User: How does a helical binder grip a surface where greasy side chains lie among charged ones? The target is a transcriptional regulator protein from Methanohalophilus, and the binder is a 68-residue minibinder.

Target sequence: MRRGKLEIMIDILKVVQRTEATKTSIVYKANLNFNRADNYLEALIDQGLIAKASNRYIITNLGAGYLQKMSDVREVLEAPTC

Starting binder: NPRVERIRKAERELIRDQKKYAKKRVKEMRKSKGVSKAEIRRFIRKQRAMRRQLARELRKRVRRVLSQ

Advisor: It has to cover the nonpolar groups without stranding the charges. Binder helix 1 runs past target Val76, Lys69, Tyr66 and Leu62, while helix 2 meets target Asp46, Gln47, Leu6, Glu7, Met70 and Leu77. All structures here are computed, as is every verdict on whether binding rises, falls or holds; none is measured. Substitutions are in the binder, and each variant is compared with the current lead, initially the starting design.

User: Would Arg3Ser + Ile7Val + Tyr21Asp be considered affinity-maturing?

Advisor: No, predicted affinity erodes sharply, and the variant cannot be placed reliably. In the lead, helix 1 residues Arg3 and Ile7 rest on target Val76, with Arg3 also hydrogen bonding to its backbone, and Tyr21 covers target Gln47, Gly48 and Leu62. Smaller side chains may loosen both ends of the helix, but no single substitution can be blamed.

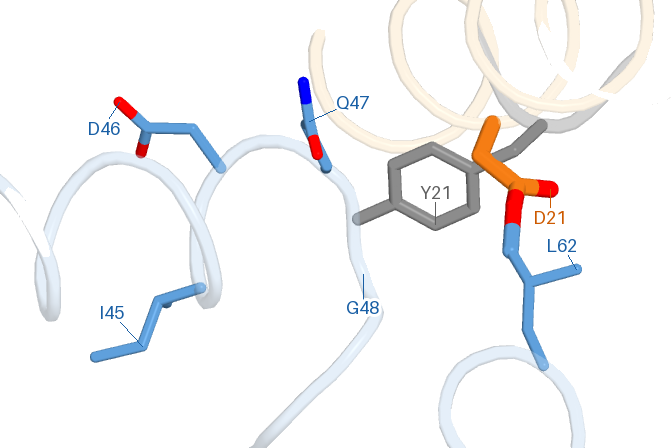
Tyr21Asp near target Gln47, Gly48 and Leu62, with the old side chain gray, the new one orange and target residues blue. Throughout, dashed lines are the polar contacts of just the one model drawn; some don't hold up in repeat predictions, and the text doesn't count them.

User: True or false: Met50Glu strengthens binding to the target.

Advisor: True, predicted binding improves, and this becomes the current lead. Met50, on helix 2, lies against target Ala43 and Gln47. Glutamate keeps the Gln47 contact and forms a salt bridge with target Lys5, which also gains a hydrogen bond from binder Gln53. Pairing that positive charge probably outweighs losing Ala43.

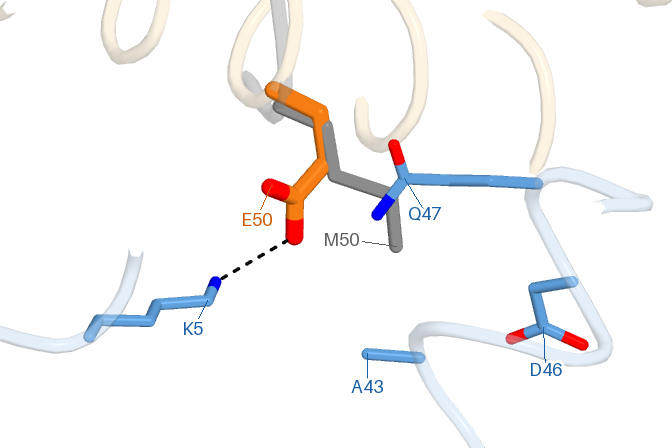
Met50Glu with target Lys5, Ala43, Asp46 and Gln47.

User: Give me a call on Arg6Ala: keep, cut, or indifferent?

Advisor: Cut; modelled binding worsens greatly. Alanine still touches target Val76 from helix 1, as arginine does, but binder Ile7 loses Val76 and binder Leu58 loses target Val73. The cost may come from a shift in the surrounding packing.

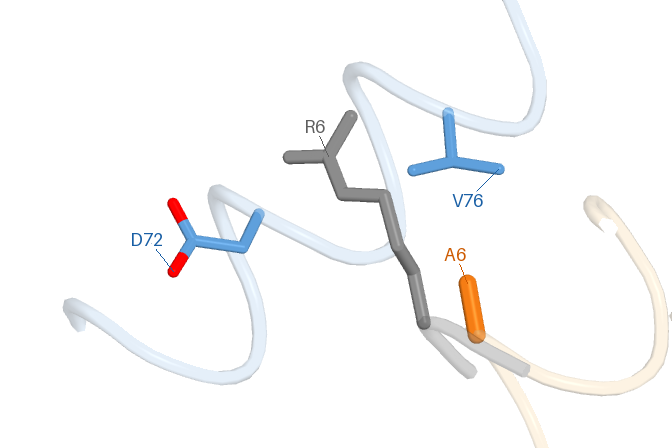
Arg6Ala beside target Asp72 and Val76.

User: Does Glu13Gln + Glu57Asp + Arg64Lys mature affinity?

Advisor: No, computed affinity falls steeply, with no dependable binding geometry. In the lead, Glu13 on helix 1 lies against target Lys69; on helix 2, Glu57 meets target Leu6 and Arg64 grazes target Leu77. These conservative-looking changes remove a charge beside a lysine and shorten two side chains, and their effects cannot be separated.

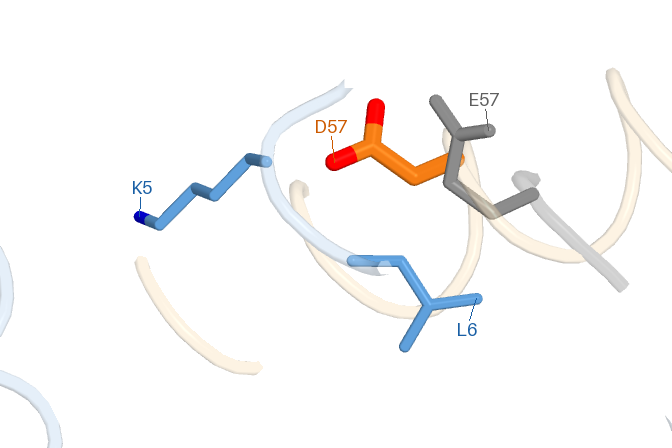
Glu57Asp near target Lys5 and Leu6.

User: True or false: Tyr21Phe tightens binding.

Advisor: False; predicted binding is essentially unchanged, so tyrosine stays. Phenylalanine covers the same target residues, Gln47, Gly48 and Leu62, suggesting that the ring does the work and the hydroxyl is dispensable.

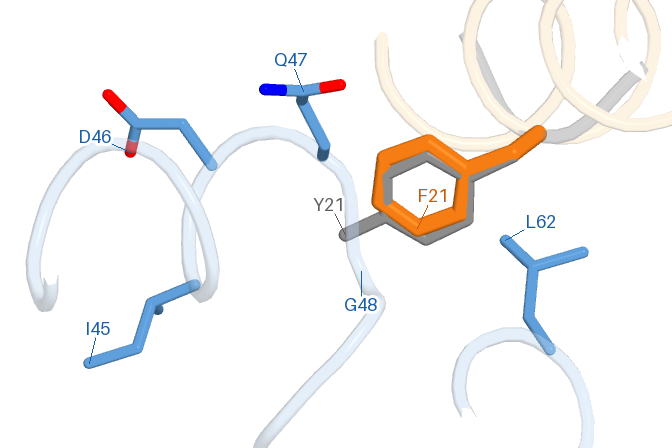
Tyr21Phe alongside target Gln47, Gly48 and Leu62.

User: Keep, cut, or indifferent on Gln53Phe?

Advisor: Keep; binding is predicted to improve, making this the current lead. Position 53, on helix 2, trades its hydrogen bond to target Lys5 for a ring lying against Lys5 and Leu6. Binder Leu54 switches from target Leu6 to Tyr66, and binder Lys46 loses its salt bridge with target Asp46. Covering the leucine and the lysine's hydrocarbon stem seems worth more than the polar links surrendered.

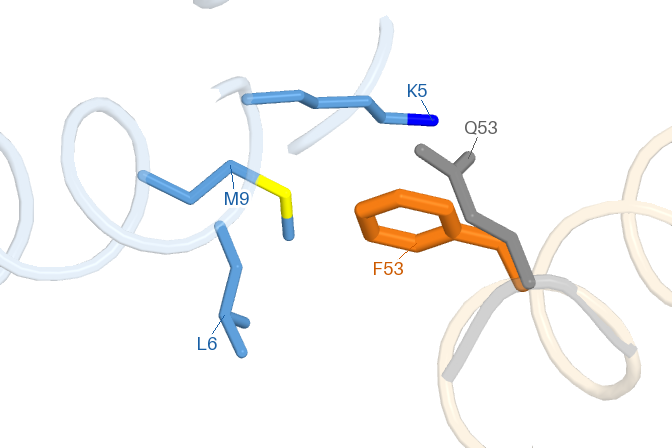
Gln53Phe with target Lys5, Leu6 and Met9.

User: Would Glu57Met count as affinity-maturing?

Advisor: No, predicted affinity drops heavily, and no trustworthy complex emerges. Glu57 touches target Leu6, which might seem to invite methionine, so that contact does not explain the result. The carboxylate may matter for the binder's own helix or its orientation.

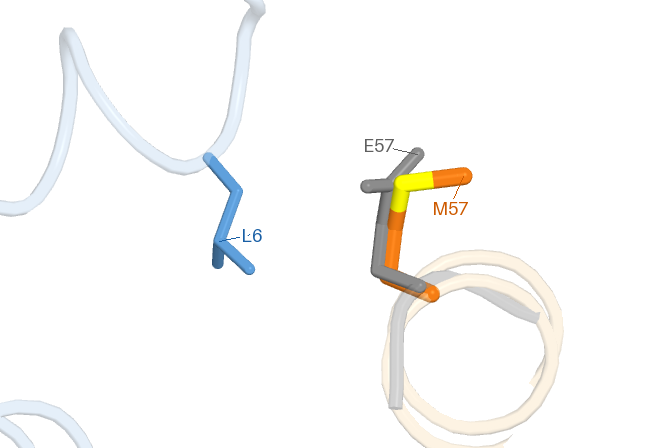
Glu57Met next to target Leu6.

User: True or false: Arg16Ala strengthens binding.

Advisor: False; computed binding is about level, and the lead stands. Neither side chain at this helix 1 position holds a lasting target contact. A hydrogen bond appears between binder Gln18 and target Gln47, without evident benefit.

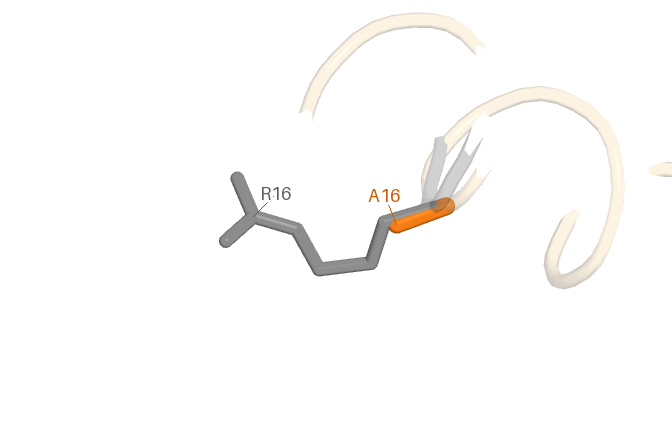
Arg16Ala, with no target residue close enough to draw.

User: What is the call on Arg6Lys?

Advisor: Indifferent; predicted binding is flat, so arginine remains. Lysine rests against target Val76 just as arginine does, presumably because both offer a long hydrocarbon stem.

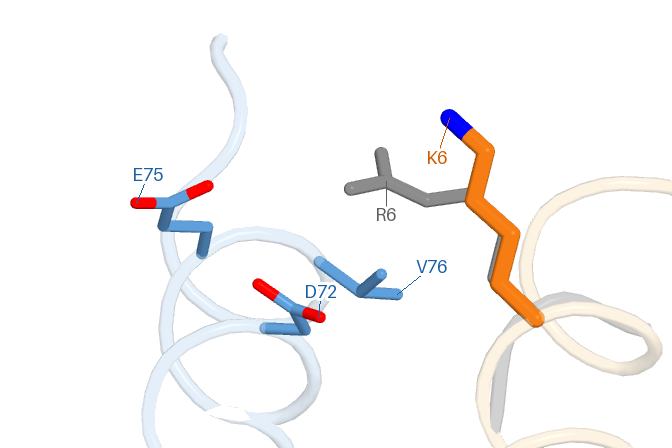
Arg6Lys near target Asp72, Glu75 and Val76.

User: Is Ile7Val, taken alone, an affinity-maturing change?

Advisor: No, modelled affinity erodes badly. Valine leaves target Val76 for Val73 and Leu77. On helix 2, Leu54 loses target Tyr66, and Leu58 and Arg61 lose Val73, although Lys46 regains target Asp46 and Val65 reaches Leu77. Removing one methyl group apparently changes how both helices sit.

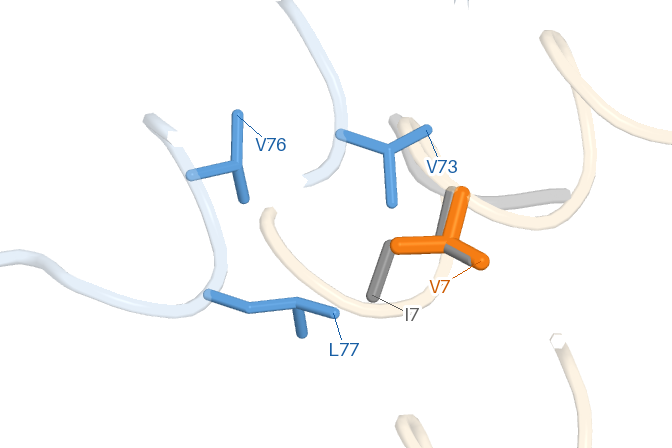
Ile7Val among target Val73, Val76 and Leu77.

User: True or false: Glu13Tyr improves binding.

Advisor: False; predicted binding is far weaker, and the binder's placement becomes uncertain. Glu13 lies against target Lys69, where a negative charge is plausibly welcome. Tyrosine removes that charge and adds bulk, and either could be the problem.

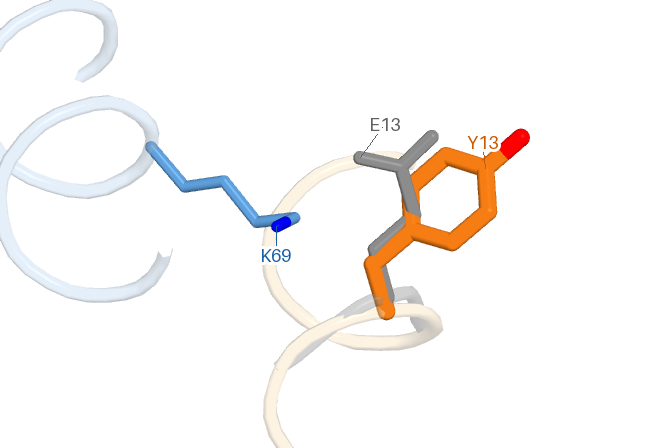
Glu13Tyr beside target Lys69.

User: Your call on Phe43Leu?

Advisor: Indifferent; computed binding holds steady, and the substitution is not carried forward. On helix 2, phenylalanine only brushes target Asp46, while leucine sits more firmly against it. Binder Lys46 pairs with target Glu42, and binder Gln18 and Glu50 hydrogen bond to target Gln47. Additional contacts need not bring a gain, perhaps because water competes for polar groups.

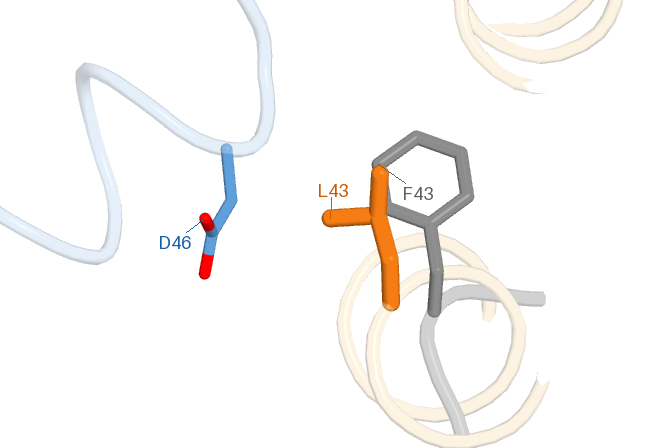
Phe43Leu next to target Asp46.

User: Would Arg3Lys + Glu50Gln + Phe53Leu mature affinity?

Advisor: No, a large loss of affinity is predicted. Lysine at position 3 still touches target Val76 but loses the backbone hydrogen bond. Gln50 keeps target Gln47 without the salt bridge to Lys5, and Leu53 keeps target Lys5 without reaching Leu6. Binder Leu54 and Arg61 also let go of target Tyr66 and Val73, respectively. Each substitution gives something up, so the blame cannot be assigned.

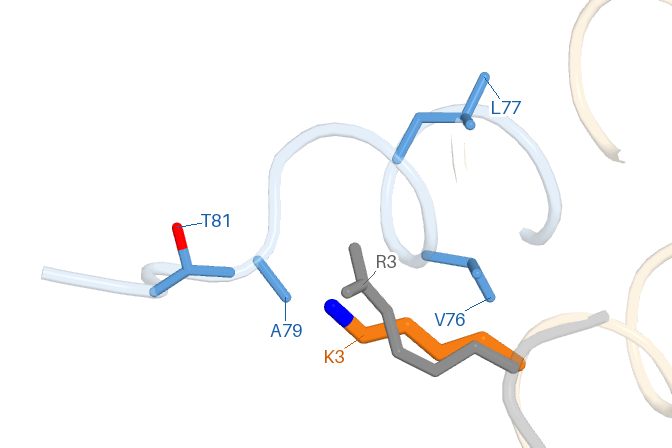
Arg3Lys with target Val76, Leu77, Ala79 and Thr81.

User: True or false: Leu14Pro strengthens binding.

Advisor: False; modelled binding is much weaker, with no credible docked arrangement. Leu14 sits in the middle of helix 1, against target Tyr66 and Lys69. Proline lacks both leucine's reach and the backbone NH a helix needs, so it probably disrupts the helix along with the contact.

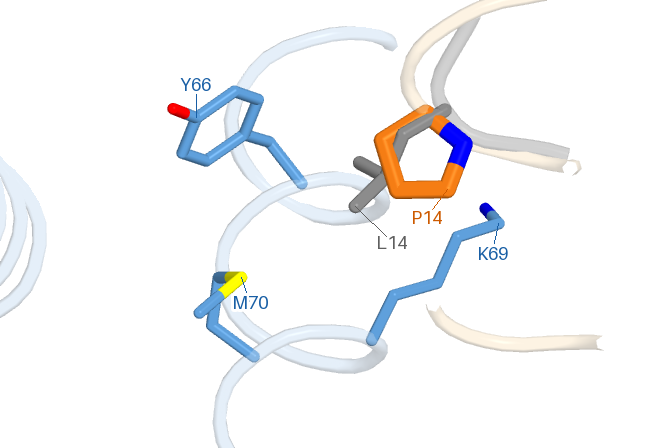
Leu14Pro, laid onto the earlier design's pose, near target Tyr66, Lys69 and Met70.

User: Keep, cut, or indifferent on Arg6Ala, now with Phe53 present?

Advisor: Indifferent; predicted binding is flat, and arginine stays. Alanine only skims target Val76, but this time the neighboring contacts survive. The same substitution is very costly in the earlier lead, so the need for a long side chain here seems to depend on the rest of the interface.

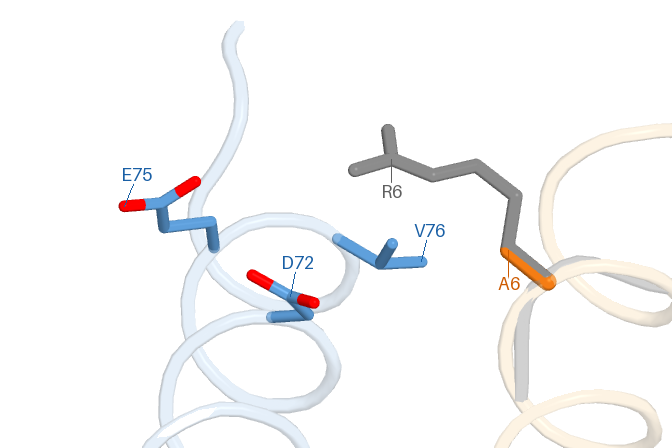
Arg6Ala near target Asp72, Glu75 and Val76.

User: Would Ile7Leu be considered affinity-maturing?

Advisor: No, computed affinity declines sharply. Leucine contacts target Val73 instead of Val76. Binder Leu54, Leu58 and Arg61 lose target Tyr66, Met70 and Val73, respectively, while the Lys46 salt bridge to target Asp46 returns. Since valine also fares poorly, isoleucine's particular shape appears to matter beyond its greasiness.

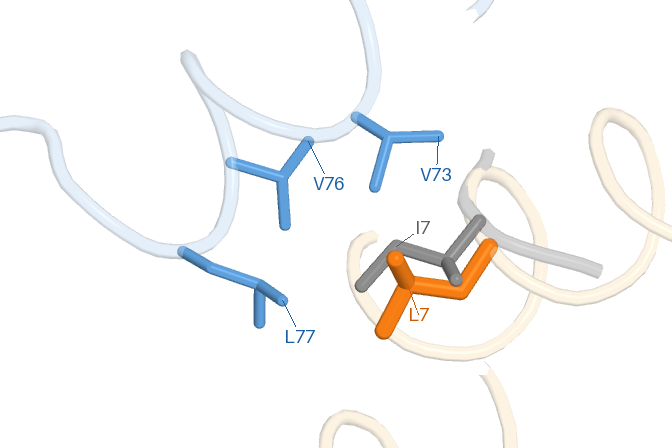
Ile7Leu among target Val73, Val76 and Leu77.

User: True or false: Ala10Ile + Glu11Ala + Arg64Ile strengthens binding.

Advisor: True, predicted binding improves, and all three enter the current lead. On helix 1, Ala10 hardly reaches target Lys69 and Val73, whereas isoleucine settles against both and Asp72. Position 11 has no persistent target contact either way, and Ile64 retains arginine's contact with target Leu77. Binder Gln18 gains a hydrogen bond to target Gln47, and binder Gln68 one to the Leu77 backbone. Filling space at position 10 is a plausible contributor, but no variant isolates it.

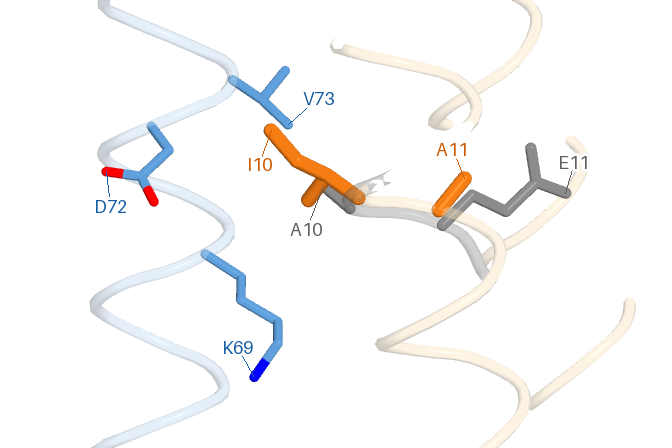
Ala10Ile and Glu11Ala with target Lys69, Asp72 and Val73.

User: Give me a call on Arg3Lys + Asp17Met + Gly34Lys.

Advisor: Cut; modelled binding worsens. Lysine at position 3 still touches target Val76, but now also contacts Ala79 and moves its backbone hydrogen bond there. Met17, on helix 1, lies against target Leu62, Gly65 and Lys69, giving up aspartate's salt bridge to Lys69, which binder Glu13 takes over. Loop position 34 has no stable target contact before or after, and binder Gln68 loses its bond to target Leu77. The rearranged polar links may be less favorable, though the cause remains unresolved.

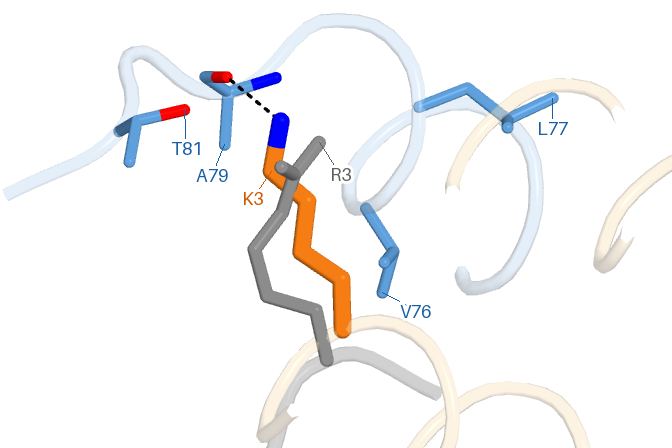
Arg3Lys beside target Val76, Leu77, Ala79 and Thr81.

User: Is Lys20Ala affinity-maturing?

Advisor: No, predicted affinity stays flat, and lysine is retained. Neither residue engages the target consistently from this helix 1 position. Binder Gln68 loses its hydrogen bond to the target Leu77 backbone, suggesting that this link contributes little.

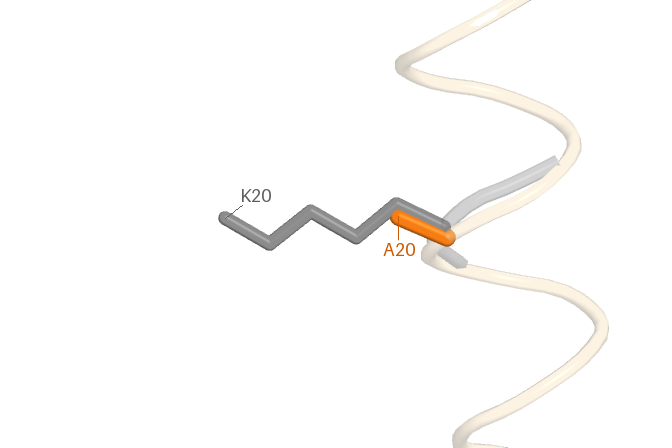
Lys20Ala, with no target residue near enough to show.

User: Which design comes out best, and what does this target want?

Advisor: The best carries Ala10Ile + Glu11Ala + Met50Glu + Gln53Phe + Arg64Ile. Its predicted binding is far better than the starting design's, and its interface is modelled with confidence.

Final binder: NPRVERIRKIARELIRDQKKYAKKRVKEMRKSKGVSKAEIRRFIRKQRAERRFLARELRKRVRIVLSQ

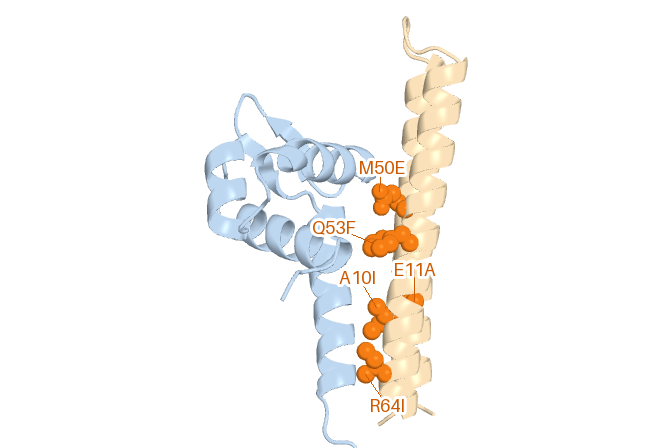
The whole final complex, with the target pale blue, the binder pale orange and side chains that differ from the start as orange spheres.

The predictions favor closely fitted nonpolar side chains with well-placed acids alongside. On binder helix 1, that means Ile7 against target Val76, Leu14 against Tyr66 and Lys69, and an aromatic ring at position 21 over Gln47, Gly48 and Leu62. On helix 2, they favor Glu50 paired with target Lys5, Phe53 covering Lys5 and Leu6, and Glu57 retained beside Leu6. Binder Leu54, Leu58 and Arg61 complete this face, meeting target Tyr66, Met70, Val73 and Glu7, though they are never varied.

Ile10 and Ile64 are favored as part of a group with Ala11. Keeping Glu13 and Asp17 near target Lys69, and Arg3 at Val76, looks prudent, although Asp17 and Arg3 are only changed in combinations. Binder positions 16, 20 and 43 tolerate the substitutions tried, and position 6 does so depending on context. The predictions argue against reshaping Ile7, putting proline at 14, replacing Glu13 with tyrosine, or assuming that a nonpolar neighbor makes methionine suitable at 57.